The starting design is a 79-residue minibinder that rests a short strand and two helices against its target, an HPr-rel-A system PqqD family peptide chaperone from Sphaerotilaceae.

Target sequence: MIHWRLGGLTSLHWQHFDGDWVIYDDGSGQTLAADPVIAGALMALESGCSTLADIEAQVRRDLQIDADGDLNERLADGLAFLSQIGLIEAGAE

Starting design: LVVFPANQLPPGEDPEYVVREYKRVLRKALRAVKKTGDPIDIKFFLLLYEAAIEFAKKFVPDNKELIDELEELYEEFLN

This is the structural model for those sequences.
Amino acid sequence: MIHWRLGGLTSLHWQHFDGDWVIYDDGSGQTLAADPVIAGALMALESGCSTLADIEAQVRRDLQIDADGDLNERLADGLAFLSQIGLIEAGAE
Amino acid sequence: LVVFPANQLPPGEDPEYVVREYKRVLRKALRAVKKTGDPIDIKFFLLLYEAAIEFAKKFVPDNKELIDELEELYEEFLN
Repeated sequence: MIHWRLGGLTSLHWQHFDGDWVIYDDGSGQTLAADPVIAGALMALESGCSTLADIEAQVRRDLQIDADGDLNERLADGLAFLSQIGLIEAGAE
Repeated sequence: LVVFPANQLPPGEDPEYVVREYKRVLRKALRAVKKTGDPIDIKFFLLLYEAAIEFAKKFVPDNKELIDELEELYEEFLN
């Protein structure tokens, strides 16, 4: 079980534009466009969620998604990519 | 659209699709800028534009039409 966390230098700044997010990370200087699902995942990490299951539950609650069968896979893929670009990291355990 | 940084292509994504998604979000940002004039909206439009044009020139340098479409959004911002 992977325990995700924001990278140690990650410092996110958020702006919402009609259903999409633009995010700037001071730590890396990266600018990102993100949909509500990935934006919600990053917000869940900021609030203390760490596992895919907890992140998924928080995103479903925040976005009121009850019946999206693809959400788990989308989140797993999104978290892996966020780790690849250095915004989040896997902890021990 | 999932998440798109300026210097990396998400695994399995078509880079032209990514640029079109950047363009779609840039249009939303530009509408906010024109409606509000808010300096924060302006700052994030410009950050997003720089990421989008950098991505396009890196991953689809030969698609001049698509790069021109992004640059037209910047021209609209200036006018």

All structures and binding outcomes here are computed, and none has been checked by experiment.

The binder's Val2 and Phe4 form backbone hydrogen bonds with target Asp35 and Ala33, while its Val3 and Pro5 cover a hydrophobic patch around target Leu32, Ile38, Phe81 and Ile85. The first helix lies along target Phe17, Asp18 and Asp20, and the second lays Phe44, Leu47, Leu48 and Ala51 across the target's strands. Each candidate makes edits to the template, meaning the best binder so far, initially the starting design.

The first candidate changes alanine 6 to methionine, aspartate 41 to asparagine and alanine 51 to aspartate, and is predicted to bind far worse. Met6 reaches target Gln30, and Asn41 keeps the aspartate's contacts with target Gln15 and Phe17. Asp51 replaces a nonpolar contact with target Thr31 by a hydrogen bond to its backbone. Partly burying that charge may be costly, though its effect is not isolated.

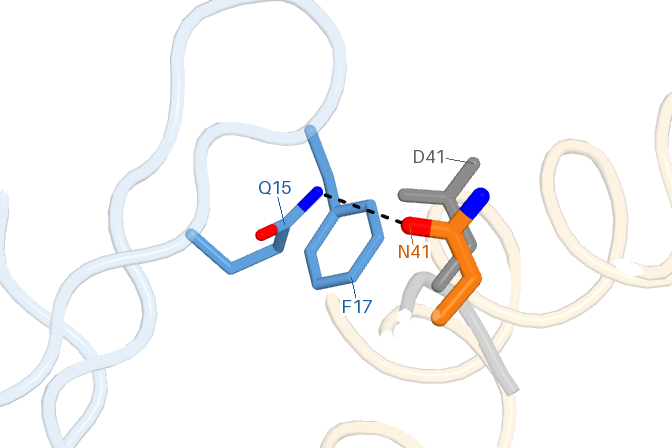
Aspartate 41 to asparagine, with the old side chain in gray, the new one in orange, and target Gln15 and Phe17 in blue. Dashes in these pictures mark polar contacts in a single prediction; the discussion ignores those that don't recur across predictions.

Changing asparagine 7 to histidine, valine 25 to asparagine and alanine 51 to threonine brings a large predicted loss. The template's Val25 and Ala51 lie against target Asp20 and Thr31, and both become more polar. The candidate cannot be placed reliably on the target, so its contacts are unknown.

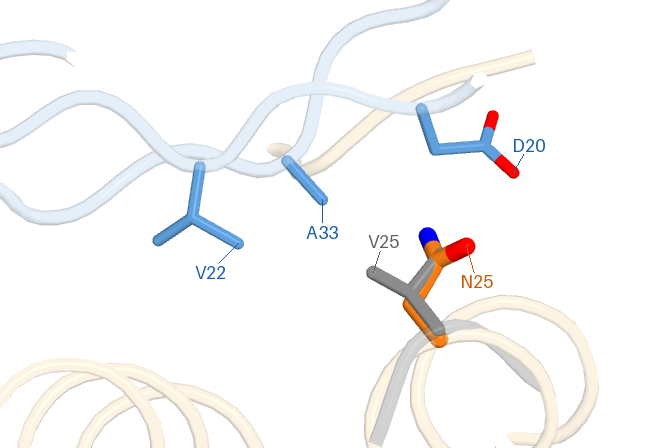
Valine 25 to asparagine, overlaid on the template's pose, with target Asp20, Val22 and Ala33.

With alanine 29 to glutamine, predicted affinity falls. Gln29, in the first helix, still touches target Phe17 and adds a hydrogen bond to target Gln15. However, binder Lys28 loses its hold on target Asp18, and binder Asp41 parts from Phe17. The longer polar side chain seems to disturb its neighbours more than the new bond repays.

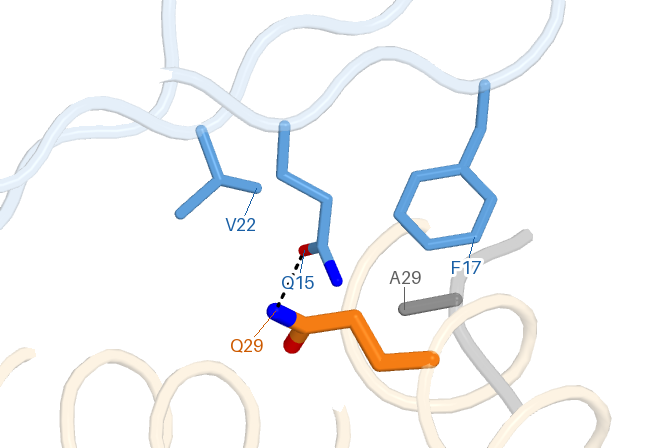
Alanine 29 to glutamine, beside target Gln15, Phe17 and Val22.

Glutamine 8 to lysine leaves predicted affinity about the same. This loop residue gives up a hydrogen bond to target Gln84 and a contact with Ile85, and instead lies against target Phe81 and Gln84. Lysine's long carbon chain plausibly makes up the difference. The edit is not kept.

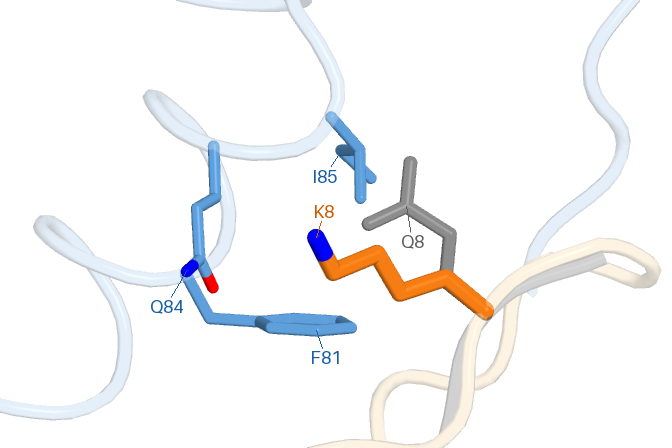
Glutamine 8 to lysine, near target Phe81, Gln84 and Ile85.

A candidate with valine 2 to tryptophan, valine 3 to tryptophan and leucine 47 to glutamine comes out far behind in the prediction. Trp2 trades target Ile38 for more contact with Asp35. Trp3 keeps target Ile38 and Phe81 and gains Ala34, but loses Leu32 and Leu82, suggesting that its ring cannot settle where valine fits. Gln47 still meets target Tyr24, though with a more polar side chain. Any of these edits could contribute.

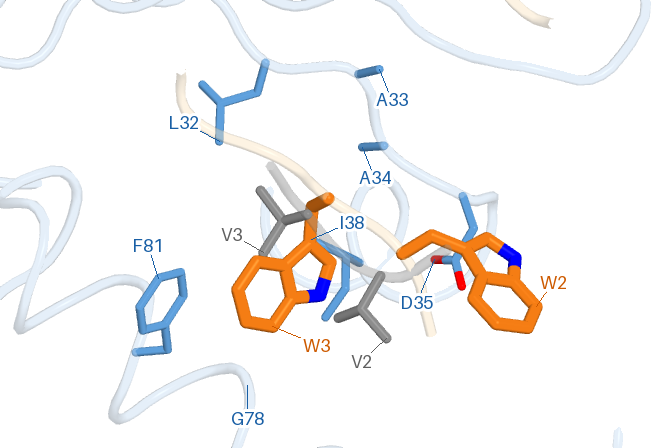
Valine 2 and valine 3 to tryptophan, with target residues including Leu32, Asp35, Ile38 and Phe81.

Aspartate 41 to asparagine, made alone, is predicted to bind about as well as the template and is not adopted. The hydrogen bond to target Gln15 and the contact with Phe17 both survive, so the charge appears dispensable. The first candidate's loss therefore probably involves the binder's Met6 or Asp51.

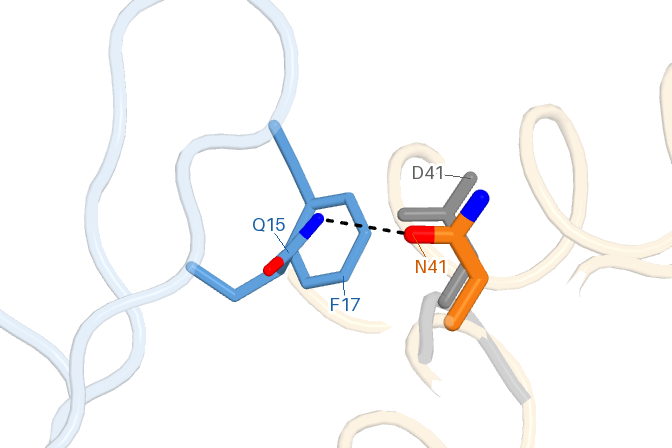
Aspartate 41 to asparagine, facing target Gln15 and Phe17.

When phenylalanine 4 to methionine joins alanine 29 to arginine and aspartate 41 to glutamate, predicted affinity decreases sharply. No dependable binding arrangement emerges. The template's Phe4 bonds to target Ala33 through its backbone, which methionine could also do. Binder positions 29 and 41 both adjoin target Phe17, and lengthening them together may crowd that ring.

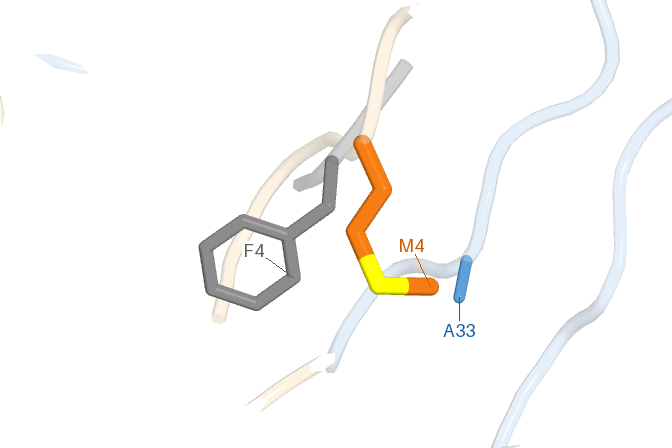
Phenylalanine 4 to methionine, next to target Ala33.

Arginine 31 to leucine, phenylalanine 44 to leucine and alanine 51 to lysine together give a large predicted loss, and the binder's placement becomes uncertain. In the template, Arg31 only grazes target Asp18, whereas Phe44 spreads over target His13, Trp14, Gln15, Phe17 and Val22. Leucine probably covers less of that surface, but a long, charged lysine facing target Thr31 could also be responsible.

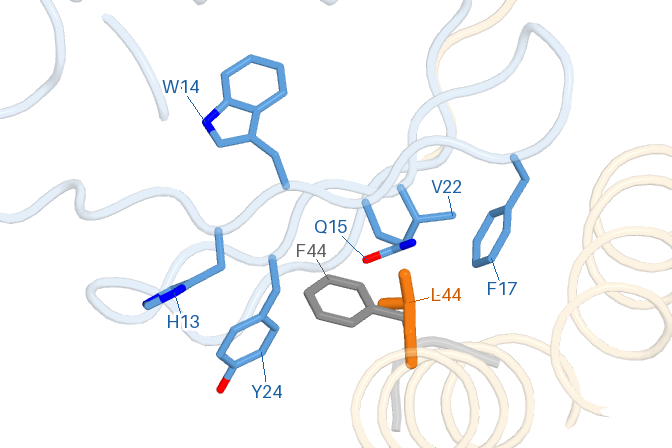
Phenylalanine 44 to leucine, among target His13, Trp14, Gln15, Phe17, Val22 and Tyr24.

With proline 5 to alanine, predicted affinity rises. Ala5 stays against target Phe81 and Ile85 but no longer reaches Leu32, and binder Pro11 loses touch with Phe81. These contacts do not explain the gain. One possibility is that the strand sits more comfortably without proline's ring restricting its backbone. This candidate becomes the template.

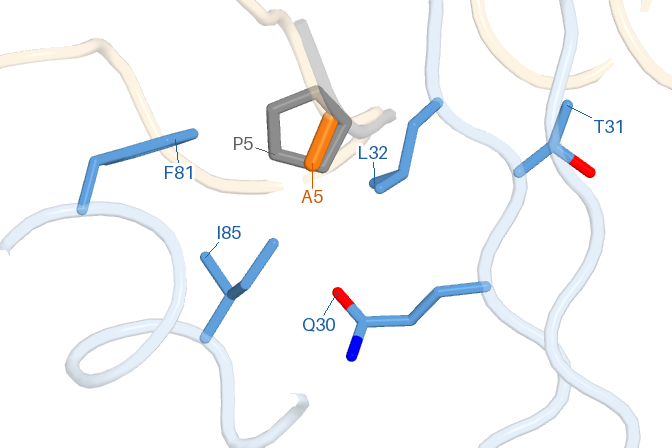
Proline 5 to alanine, with target Gln30, Thr31, Leu32, Phe81 and Ile85.

A candidate with leucine 1 to serine, valine 2 to glycine and glutamine 8 to lysine comes out ahead in the prediction. Ser1 drops the leucine's contacts with target Asp20 and Ala34. Gly2 leaves target Ile38 but retains the backbone bond to Asp35. Lys8 lies against target Phe81, Gln84 and Ile85 as the glutamine does, without the hydrogen bond to Gln84. Since the lysine alone is neutral on the starting design, the smaller, more flexible chain end may be what helps, but this is not isolated. All three edits join Ala5 in the new template.

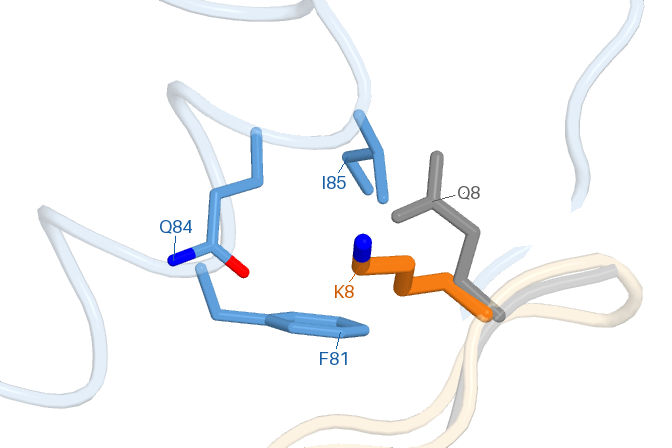
Glutamine 8 to lysine, alongside target Phe81, Gln84 and Ile85.

Phenylalanine 4 to tyrosine makes no appreciable difference to predicted affinity, and the template stands. The backbone bond to target Ala33 persists, as expected of an interaction that does not use the side chain. Binder Ala51 slips away from target Thr31 at no evident cost.

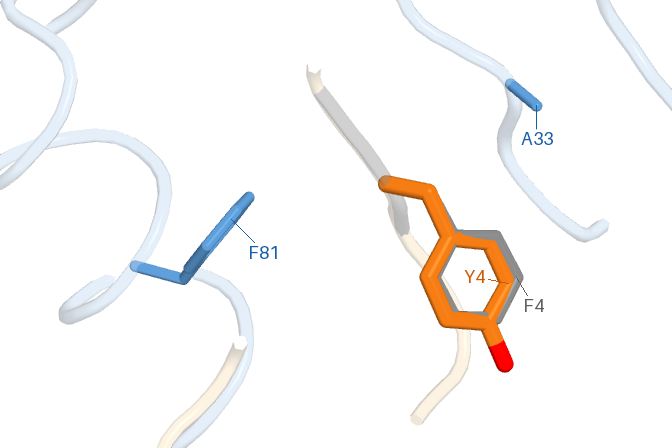
Phenylalanine 4 to tyrosine, near target Ala33 and Phe81.

Isoleucine 40 to threonine comes out level in the prediction and is not retained. Either residue, in the second helix, merely brushes target Gln15, so there is probably little interaction to gain or lose.

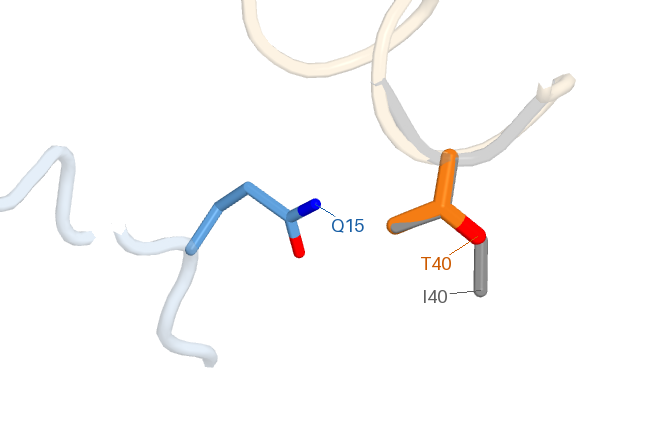
Isoleucine 40 to threonine, beside target Gln15.

Combining phenylalanine 4 to tyrosine, glutamate 16 to tyrosine and alanine 29 to isoleucine leaves predicted affinity essentially unchanged. Tyr4 keeps the bond to target Ala33, and binder position 16 has no lasting contact before or after. Ile29 stays on target Phe17, while binder Leu48 replaces Ala51 against target Thr31. Position 29 thus seems to accept a larger hydrophobic residue more readily than glutamine. None of these edits is carried forward.

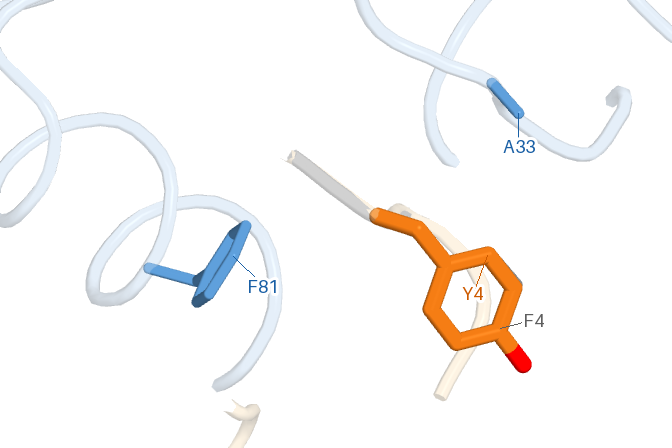
Phenylalanine 4 to tyrosine, with target Ala33 and Phe81.

With leucine 9 to methionine, lysine 28 to arginine and leucine 47 to isoleucine, predicted affinity falls steeply. Met9 remains at the fringe of target Phe81. Arg28 reproduces the lysine's contacts with target Phe17 and Asp18 and its salt bridge to Asp20, and Ile47 still meets target Tyr24 and Thr31. The contacts leave this loss unexplained, and chemically conservative edits are evidently not always harmless.

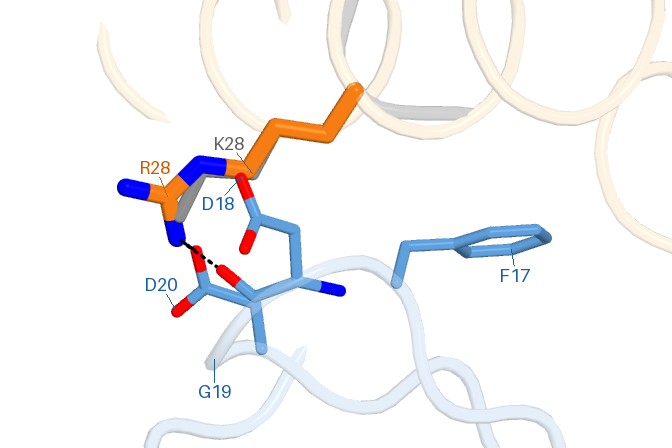
Lysine 28 to arginine, by target Phe17, Asp18, Gly19 and Asp20.

The candidate changing alanine 5 to tryptophan is predicted to bind worse. Trp5 reaches target Gln30 and Leu32 and keeps Ile85, but leaves Phe81, and binder Ala51 separates from target Thr31. With alanine ahead of both proline and tryptophan, this strand position appears to suit a small side chain.

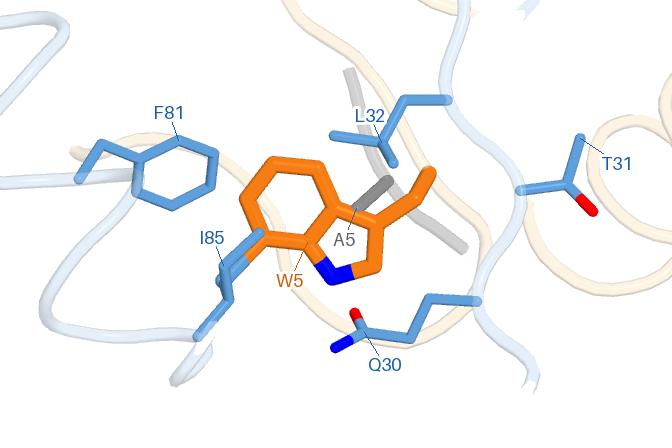
Alanine 5 to tryptophan, among target Gln30, Thr31, Leu32, Phe81 and Ile85.

Leucine 48 to asparagine produces a large predicted loss, with no trustworthy model of the complex. In the template, Leu48 extends from the second helix onto target Val22. An amide there would probably shed water without finding hydrogen-bond partners. As the edit is made alone, it is direct evidence that this position matters to the prediction.

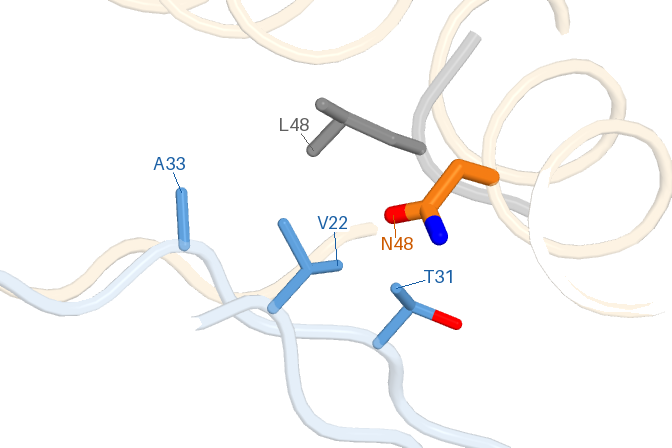
Leucine 48 to asparagine, facing target Val22, Thr31 and Ala33.

After proline 10 to serine, predicted affinity holds roughly steady, and the template keeps its proline. That loop residue leans on target Phe81, which serine hardly reaches, so the contact seems to contribute little.

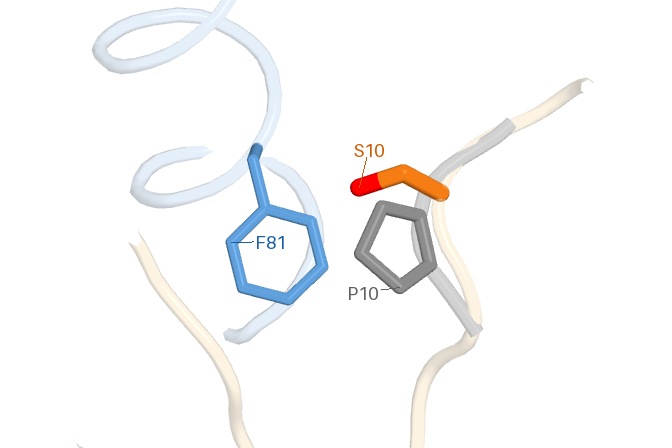
Proline 10 to serine, near target Phe81.

A candidate with valine 3 to threonine, phenylalanine 4 to leucine and alanine 51 to lysine is predicted to bind much worse, and its position on the target is unresolved. Thr3 would bring a hydroxyl into the hydrophobic patch of target Leu32, Ile38 and Phe81, and Lys51 would put bulk and charge against target Thr31. Leu4 could still make the backbone bond to target Ala33.

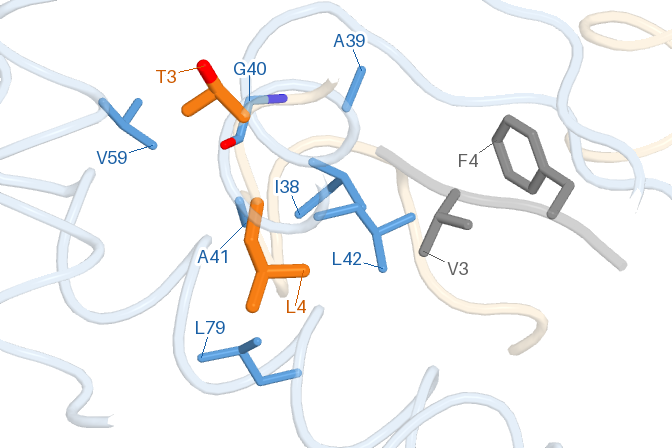
Phenylalanine 4 to leucine and valine 3 to threonine, overlaid on the template's pose, with target residues including Ile38, Leu42, Val59 and Leu79.

Phenylalanine 4 to leucine by itself comes out about even in the prediction and is not kept. Leu4 preserves the backbone bond to target Ala33 and also rests against that residue, as binder Val25 now does. Meanwhile binder Val3 and Ala51 lose target Leu32 and Thr31, respectively. The preceding loss therefore probably involves the binder's Thr3 or Lys51.

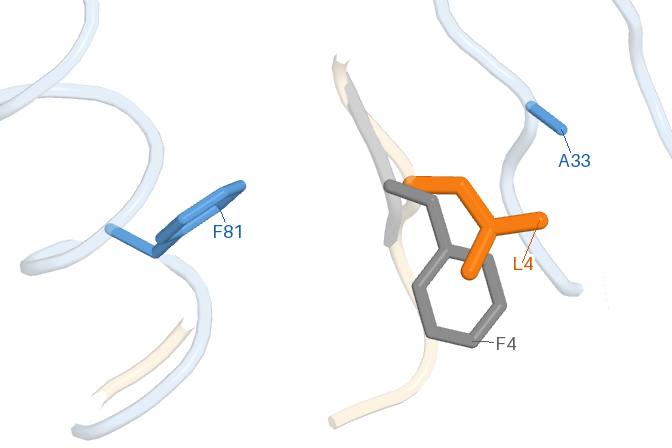
Phenylalanine 4 to leucine, beside target Ala33 and Phe81.

The best design overall carries leucine 1 to serine, valine 2 to glycine, proline 5 to alanine and glutamine 8 to lysine. It is predicted to bind better than the starting design, and its interface is modelled with confidence.

Final design: SGVFAANKLPPGEDPEYVVREYKRVLRKALRAVKKTGDPIDIKFFLLLYEAAIEFAKKFVPDNKELIDELEELYEEFLN

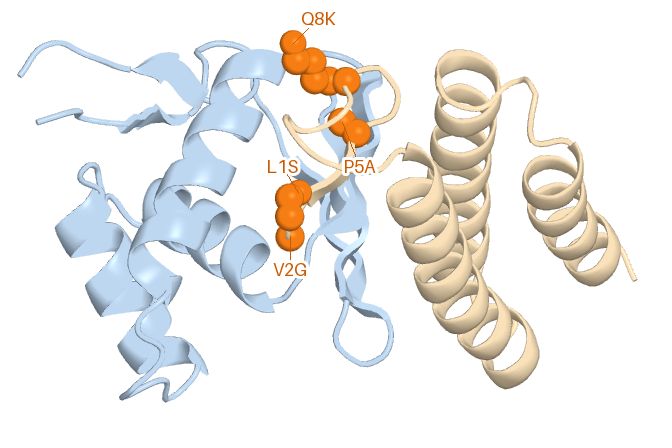
The final complex, with the target in pale blue, the binder in pale orange and the side chains that differ from the start as orange spheres.

Against this target, the predictions favor a binder whose backbone pairs with target Ala33 and Asp35, with a compact hydrophobic Val3 and a small Ala5 on the patch around target Phe81. Binder position 4 accepts phenylalanine, tyrosine or leucine. Small residues at binder positions 1 and 2 are favored in combination with Lys8.

In the helices, the predictions favor keeping the binder's hydrophobic Leu48 on target Val22 and, on less direct evidence, its aromatic Phe44 across the strands and Leu47 on target Tyr24. The binder's Arg24 and Lys28 supply positive charge to target Asp20, and either aspartate or asparagine at position 41 can bond to target Gln15.

The clearest things to avoid in the binder are asparagine at 48, glutamine at 29, and proline or tryptophan at 5. Bulky or polar residues at 3, larger ones at 51, leucine at 44 and arginine at 28 also warrant caution, though their predicted losses all come alongside other edits.